Side-chain changes in a nanobody designed against a MarR family regulator

The target is a bacterial DNA-binding transcriptional regulator of the MarR family.

Target sequence: MKTNQNFSEISRAYSDTSMLMHEAIARKAGLSGTDHKYLGLIMKNGEMTAGKIAEVTGLTTGSVTGLIDRLEKKQLVRRKADKNDRRKVLIVPDEKKAMELLQPVFTELQKRTQELIHTFSQKELDAIMSYLLSATEIMKTLTNDLKK

Starting nanobody, numbered sequentially rather than by an antibody scheme: QVQLQESGGGLVQPGSSLRLSCAASGMLFEFYAMHWVRQAPGKGPEWVSIISAYGDLTNYATSVKGRFSISRDNPSKTLYLQMNSLRPEDSAVYYCARYDPWYAEPTPPVLALDYRGQGTQVTVSS

Predicted starting complex, target first:
């Protein structure tokens, strides 16, 4: 039990520290951690309707409207009419503005991560990757089970 | 739509050189650090190299340092890998990828990368 408890303590510290780091990054852009997370999903997927954003994020339509309004006020997204259907509104992320705000932080994190990763052998890195992939699958499966 | 298209692979003899290219579209290429990763049959992905967004910082896996050179041309949105003194163990499918900072954590690089291409095959045999 001591080994399991030590691993649990390490895993919790990692999770809590990751959350705090992402909150600090979000403050550089003037965002809550939650809004920064969803901006990242929008950036990854590119321009989308509000309905698609709701699907990708899992948010209600009202929550998506509020998110879009807050991001637009900060000029991190904009609304654009769809060329093929003028009744559709596309939400377009402003990639340049978002990256200009956060690029130095991302560069520094990458540098420190490279330094850390180089202290491990490839075999050790393979084991770490296997653990993270399996843990992610456990969390995905449980999340889906809880939605039923 | 972000797209990455790798090219320049082939079948070559040991000691040969190849230059891989990765053409990017649908993204502000100049804002992303870019990586090369390779995967040999039956093996996990192996990180090869990184170049910073502005091209001023590069780093390499120990297995390729001194033989491979990463570079980029931001106006043409193209990433390169010059591979010299090729060895049979360099045989793999080579992928380019961008760093995805929005979800980034201090994790092995291959898990933090956004892969969009099919890769290009490099085969080094006599």
């Amino acid at each position: 039990m001591k080994t399991n408890q030590n691993f649990s303590e390490i895993s919790r510290a990692y999770s809590d520290t990751s959350m705090l780091m992402h909150e600090a990054i979000a403050r550089k852009a003037g965002l809550s951690g939650t809004d920064h997370k969803y901006l990242g999903l929008i950036m990854k997927n590119g321009e989308m309707t509000a309905g698609k954003i709701a699907e990708v994020t899992g948010l209600t339509t009202g929550s998506v409207t509020g998110l879009i309004d807050r991001l637009e006020k900060k000029q991190l997204v904009r609304r654009k009419a769809d060329k093929n259907d003028r009744r559709k509104v596309l939400i377009v992320p402003d990639e340049k503005k978002a990256m200009e705000l956060l690029q130095p932080v991302f560069t520094e994190l990458q540098k420190r991560t490279q330094e850390l990763i180089h202290t491990f052998s490839q075999k050790e890195l393979d084991a770490i990757m296997s653990y993270l992939l399996s843990a992610t699958e456990i969390m995905k499966t449980l999340t889906n089970d809880l939605k039923k | 739509q972000v797209q990455l298209q790798e090219s320049g692979g082939g079948l070559v003899q040991p000691g040969s050189s190849l230059r891989l290219s990765c053409a990017a579209s649908g993204m502000l290429f100049e804002f992303y650090a870019m990586h090369w990763v390779r995967q040999a049959p039956g093996k996990g992905p192996e990180w090869v190299s990184i170049i910073s967004a502005y091209g001023d910082l590069t780093n390499y896996a120990t297995s390729v340092k001194g033989r491979f050179s990463i570079s980029r041309d931001n106006p043409s949105k193209t990433l390169y890998l010059q591979m010299n003194s090729l060895r049979p163990e360099d045989s793999a499918v080579y992928y380019c990828a961008r760093y995805d900072p929005w979800y980034a954590e201090p994790t092995p690089p291959v898990l933090a990368l956004d892969y969009r291409g099919q890769g290009t095959q490099v085969t080094v045999s006599s």

Nothing here is measured; all structures and outcomes are computed predictions.

Step 1 changes the binder from F to R at position 31, N to H at position 59 and Y to N at position 99. With these changes, it is predicted to bind more loosely. In the starting design, binder F31 in CDR1 lies against target K96, M99 and E100, and binder Y99 in CDR3 against target Q110, while position 59 makes only marginal contact. The variant cannot be placed reliably on the target. Losing the aromatic rings is a plausible cause, but no change is isolated. The starting design remains the parent sequence, on which the next variant is built.

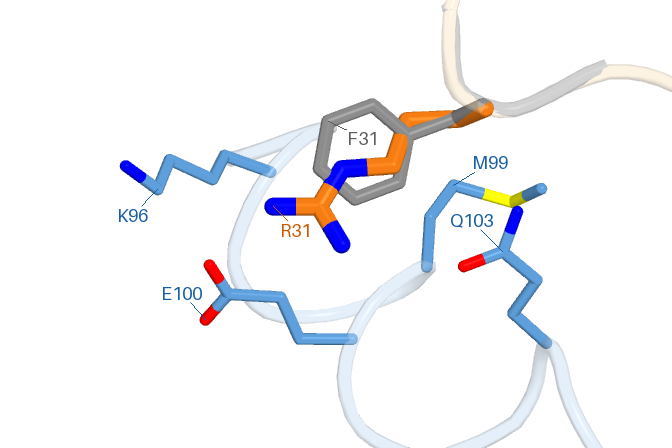
F to R at position 31, overlaid on the parent's pose, with the old side chain gray, the new one orange and target K96, M99, E100 and Q103 blue. Dashes in these pictures mark polar contacts in a single prediction; the discussion ignores those that don't recur across predictions.

Step 2 combines Y to W at position 32, W to T at position 102 and V to L at position 110. Versus the parent sequence, this variant is predicted to be a far weaker binder. Binder W102 in CDR3 normally nestles among target H36, L39, G40, M43, A98, L102 and F106. Threonine is probably too small to fill that largely hydrophobic pocket. However, binder Y32 hydrogen-bonds to target E95 and binder V110 touches target M129, and without a trustworthy model of the variant complex, the blame stays uncertain.

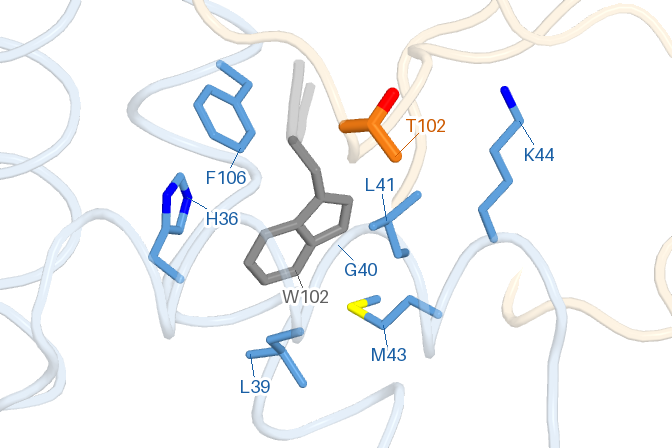
W to T at position 102, with target H36, L39, G40, M43 and F106.

Step 3 changes E to R at position 105, in CDR3. The calculation suggests essentially unchanged binding. The glutamate hydrogen-bonds to target Y14 and S18. Arginine gives up those bonds but still rests against Y14, and the backbone of binder P106 gains a hydrogen bond to that tyrosine, which may compensate. The parent keeps its glutamate.

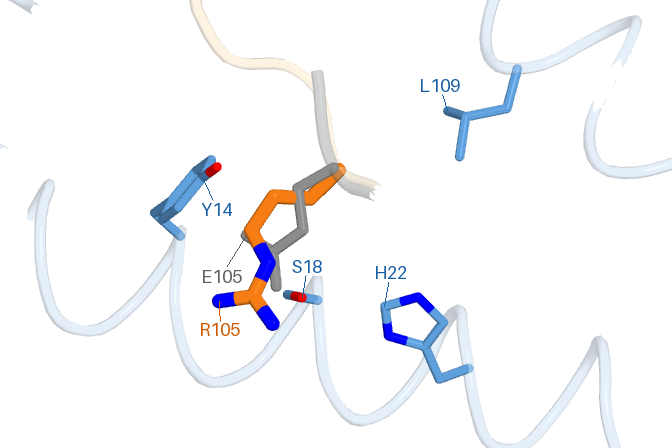
E to R at position 105, with target Y14, S18, H22 and L109.

Step 4 introduces A to F at position 33, Y to D at position 54 and V to L at position 110. On this prediction, binding would be much stronger. In CDR1, binder A33 scarcely reaches target Q110, whereas phenylalanine lies against both T107 and Q110. Position 54 in CDR2 has no persistent contact in either form, and position 110 touches target M129 in both. A ring covering more of the target helix is the likeliest explanation, though the changes are not tested separately. All three enter the parent sequence.

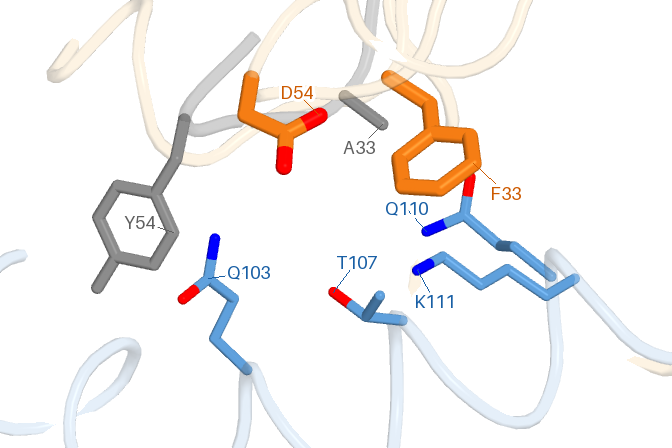
A to F at position 33 and Y to D at position 54, with target Q103, T107, Q110 and K111.

Step 5 makes the changes F to Q at position 33 and P to I at positions 101 and 106. The modelled variant engages the target less strongly than the parent does. Glutamine keeps contact with target Q110 but loses T107. In CDR3, binder I101 adds target M99 to its contact with F106, and binder I106 touches target H22 instead of T113. The whole binder shifts, forming new hydrogen bonds while its E105 loses target Y14. Prolines restrict a backbone, so removing them may unsettle the loop. The variant is dropped.

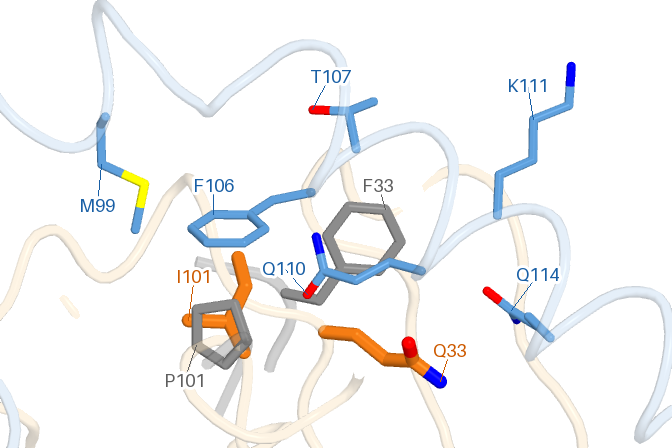
F to Q at position 33 and P to I at position 101, with target M99, F106, T107 and Q110.

Step 6 changes E to D at position 105. In terms of predicted binding, this is an improvement over the parent sequence. Aspartate retains the hydrogen bonds to target Y14 and S18 and adds one to H22. It carries the same charge on a chain one carbon shorter, which seems to position it better among these polar groups. Elsewhere, binder D56 forms a salt bridge with target K111, and binder Y103 gains contact with target H36. The change is carried forward.

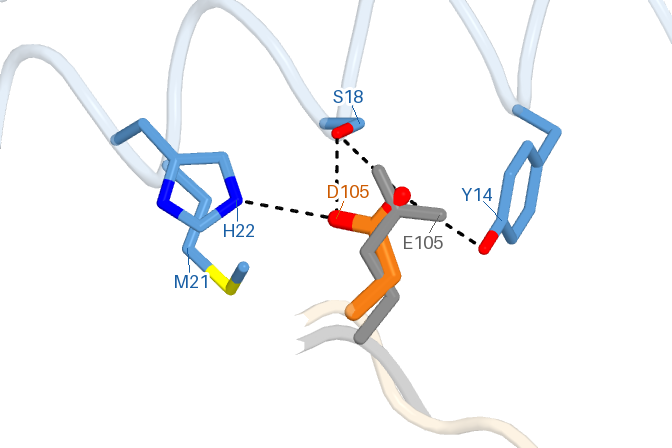
E to D at position 105, with target Y14, S18, M21 and H22.

Step 7 pairs L to Y at position 28 with Y to R at position 103. Once these are made, the binder is expected to hold the target more loosely. Position 28 in CDR1 keeps its contacts with target E95 and K96. Binder Y103, however, sits against target H22, H36 and K37, and arginine only grazes H22. A flexible cation is probably a poor substitute for a ring beside histidines and a lysine. The salt bridge from binder D56 also disappears. Neither change is kept.

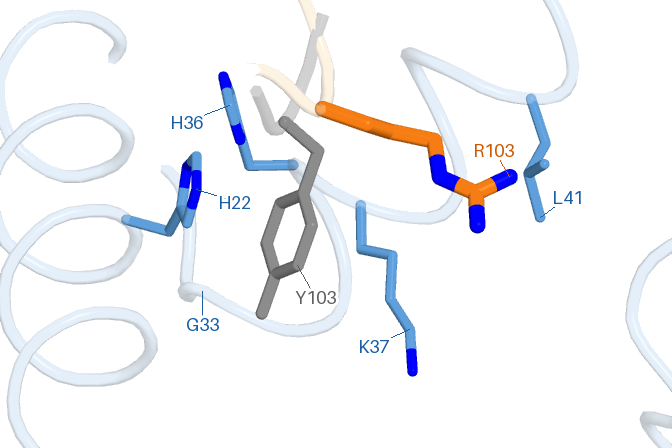
Y to R at position 103, with target H22, H36 and K37.

Step 8 changes P to L at position 101. Compared with the parent, the variant is computed to be the weaker binder. Leucine keeps target F106 but trades M99 for Q110. Its neighbor, binder W102, loses target H36 and L39, and the D56 salt bridge goes too. The proline, which is retained, may matter mainly by holding the tryptophan in its pocket.

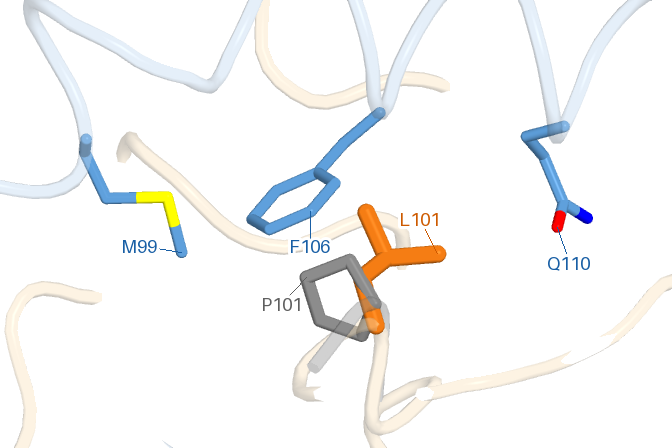
P to L at position 101, with target M99, F106 and Q110.

Step 9 changes A to P at position 104, in CDR3. Modelling suggests poorer binding. Both residues merely brush target M21, H22 and L109, so local contacts do not explain the result. Farther away, binder L28 loses its backbone hydrogen bond to target E95, binder Y32 loses target M99, and binder D56 loses its salt bridge. Proline may constrain the loop unfavorably here, and alanine stays.

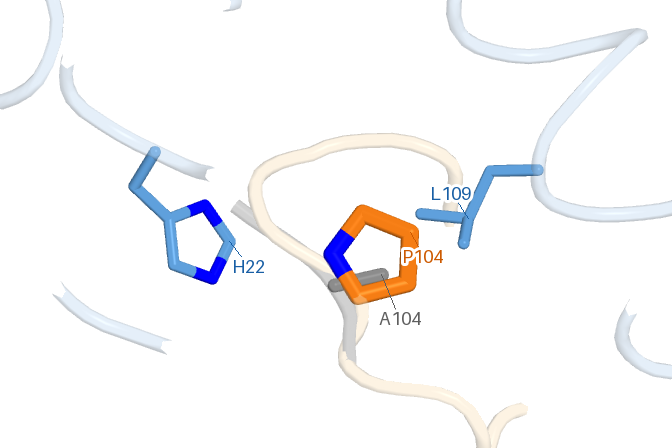
A to P at position 104, with target H22 and L109.

Step 10 combines I to Y at position 50 and Y to W at position 103. On this prediction, binding would be about the same. Position 50 in CDR2 touches target Q114 either way. Tryptophan preserves the contacts of binder Y103 and extends to target M19 and G33, while binder D56 loses its salt bridge. The site appears to accept a larger ring, but the added contact brings no net gain in this pairing. The parent is unchanged.

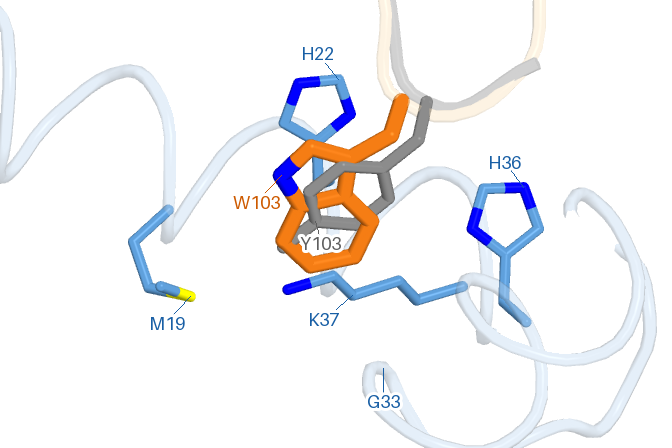
Y to W at position 103, with target M19, H22, G33, H36 and K37.

Step 11 changes P to I at position 108, in CDR3. The variant is predicted to engage the target less strongly than the parent. Proline lies on a hydrophobic patch formed by target I117, L125, I128 and M129. Isoleucine loses I117, although binder P106 picks up target L109. Since both side chains are nonpolar, shape or backbone geometry probably makes the difference. Proline remains.

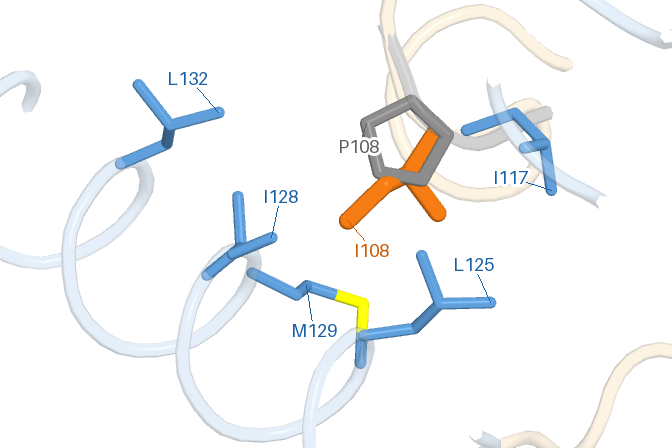
P to I at position 108, with target I117, L125, I128 and M129.

Step 12 introduces M to T at position 27, N to Y at position 59 and P to I at position 106. For predicted binding, this is a large setback. Position 27 in CDR1 has little contact to lose. In CDR2, tyrosine exchanges the hydrogen bond between binder N59 and target H118 for contact with target Q114. Isoleucine keeps target T113 and adds L109. New hydrogen bonds form from CDR3 to the target backbone, but binder L28, D56 and Y103 each lose an interaction. Both the missing amide and the missing proline could contribute, and the variant is set aside.

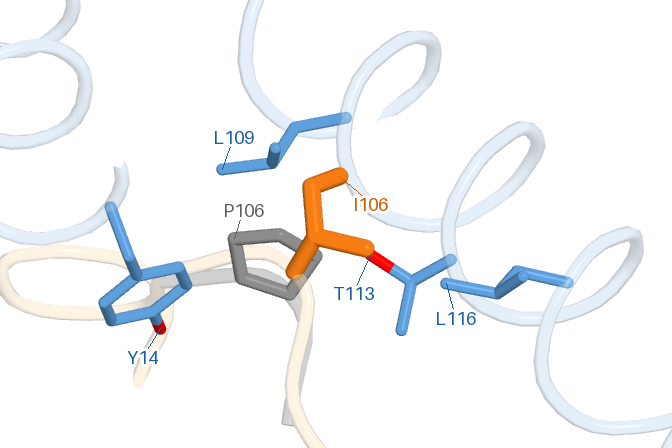
P to I at position 106, with target Y14, L109, T113 and L116.

Step 13 changes L to Q at position 28. With this change, the binder is predicted to bind much as before. The hydrogen bond to target E95 comes from the binder's backbone and survives. Glutamine loses target K96, but binder F31 takes up that contact. This side chain seems to matter little, and the parent keeps leucine.

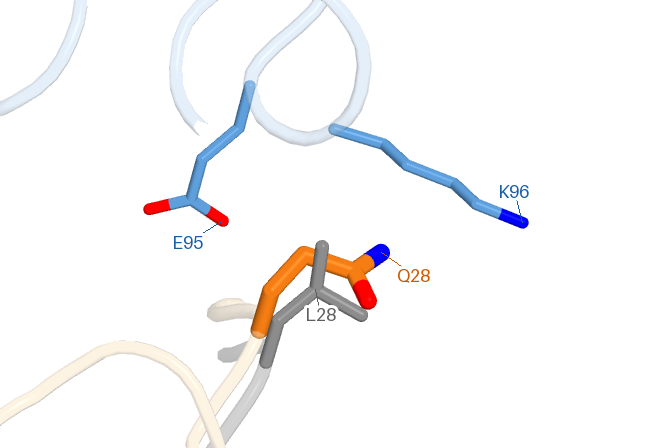
L to Q at position 28, with target E95 and K96.

Step 14 pairs F to Y at position 33 with P to M at position 101. Versus the parent sequence, the variant is expected to be far weaker. Binder F33 covers target T107, Q110 and K111, but tyrosine keeps only Q110, and binder D56 and L57 both lose target K111. Methionine preserves the proline's contacts with target M99 and F106. The added hydroxyl may displace the ring, or the loop may suffer without its proline, as step 8 suggests. Both changes are discarded.

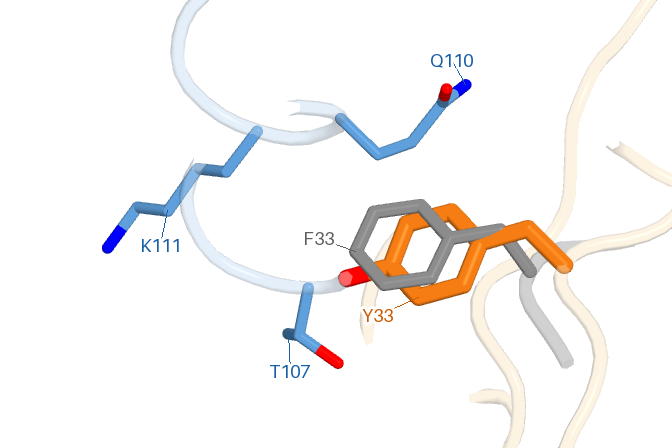
F to Y at position 33, with target T107, Q110 and K111.

Step 15 combines Y to H at position 32, R to Q at position 98 and Y to W at position 103. The calculation suggests much poorer binding. Histidine loses the hydrogen bond to target E95 and hardly reaches M99. Position 98 loses its faint contact with that glutamate, binder L28 loses its backbone bond to it, and binder D56 and L57 leave target K111. Tryptophan keeps the contacts of Y103 and appears tolerated in step 10, so suspicion falls on the other two changes. The parent stands.

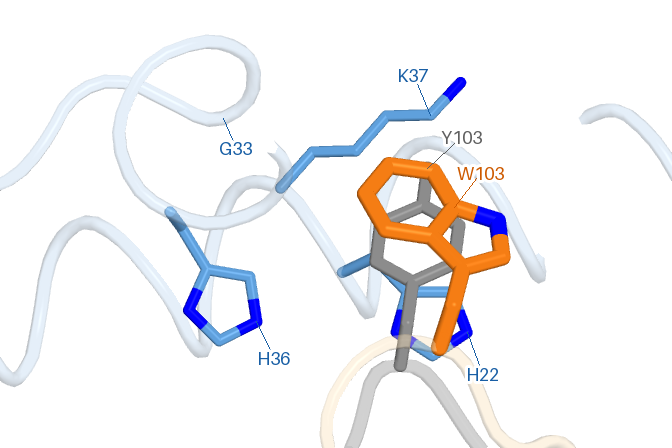
Y to W at position 103, with target H22, G33, H36 and K37.

Step 16 makes the CDR2 changes I to V at position 50 and A to D at position 53. The modelled variant engages the target more strongly than the parent does. Valine maintains contact with target Q114. Where alanine only skims target Q103, aspartate hydrogen-bonds to Q103 and T107, and binder N59 gains a hydrogen bond to target Q114. These bonds plausibly explain the gain, though neither change is isolated. The D56 salt bridge is lost here too, so its loss alone is a weak explanation for earlier setbacks. Both changes are kept.

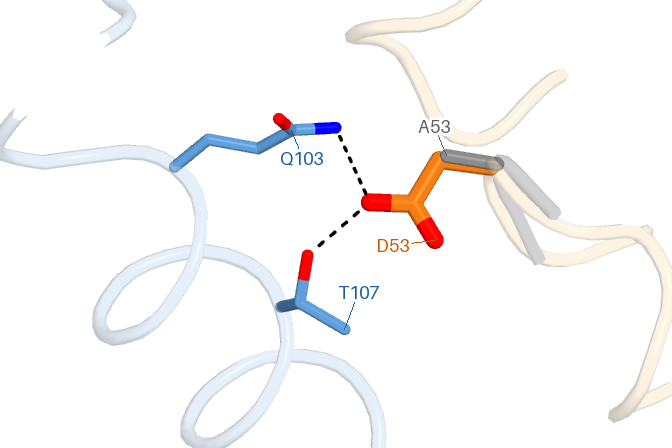
A to D at position 53, with target Q103 and T107.

The best design overall is the variant from step 16: QVQLQESGGGLVQPGSSLRLSCAASGMLFEFYFMHWVRQAPGKGPEWVSVISDDGDLTNYATSVKGRFSISRDNPSKTLYLQMNSLRPEDSAVYYCARYDPWYADPTPPLLALDYRGQGTQVTVSS

It carries F33, V50, D53, D54, D105 and L110, has a confidently modelled interface, and is predicted to bind far better than the start.

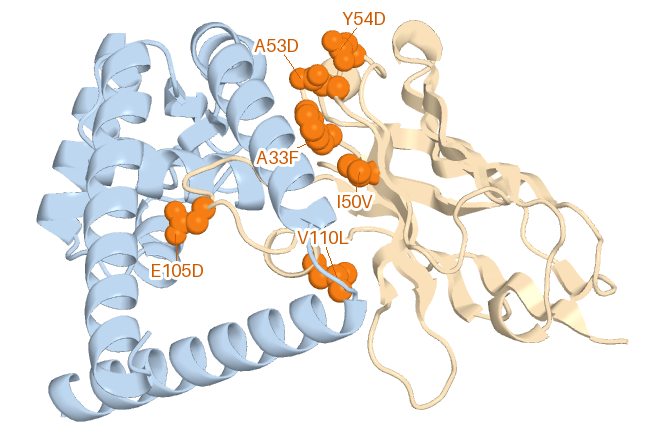
The final complex, with the target pale blue, the binder pale orange and side chains that differ from the start as orange spheres.

Against this target, the predictions favor a CDR3 that presents nonpolar side chains on a well-shaped loop. Binder W102 fills the pocket around target L39, M43 and F106, an aromatic residue at position 103 meets target H22, H36 and K37, and binder P108 through L111 cover the hydrophobic surface around target I117 and M129. At position 105, aspartate suits target Y14, S18 and H22 better than glutamate or arginine.

Outside CDR3, they favor tyrosine at position 32 for target E95, phenylalanine at 33 against target T107, Q110 and K111, and aspartate at 53 for target Q103 and T107, although each is tested only alongside other changes. Binder positions 28 and 50 appear more permissive. The predictions argue against replacing the prolines at 101 and 108, and possibly 106, adding a proline at 104, or exchanging interface aromatics for small, polar or charged residues.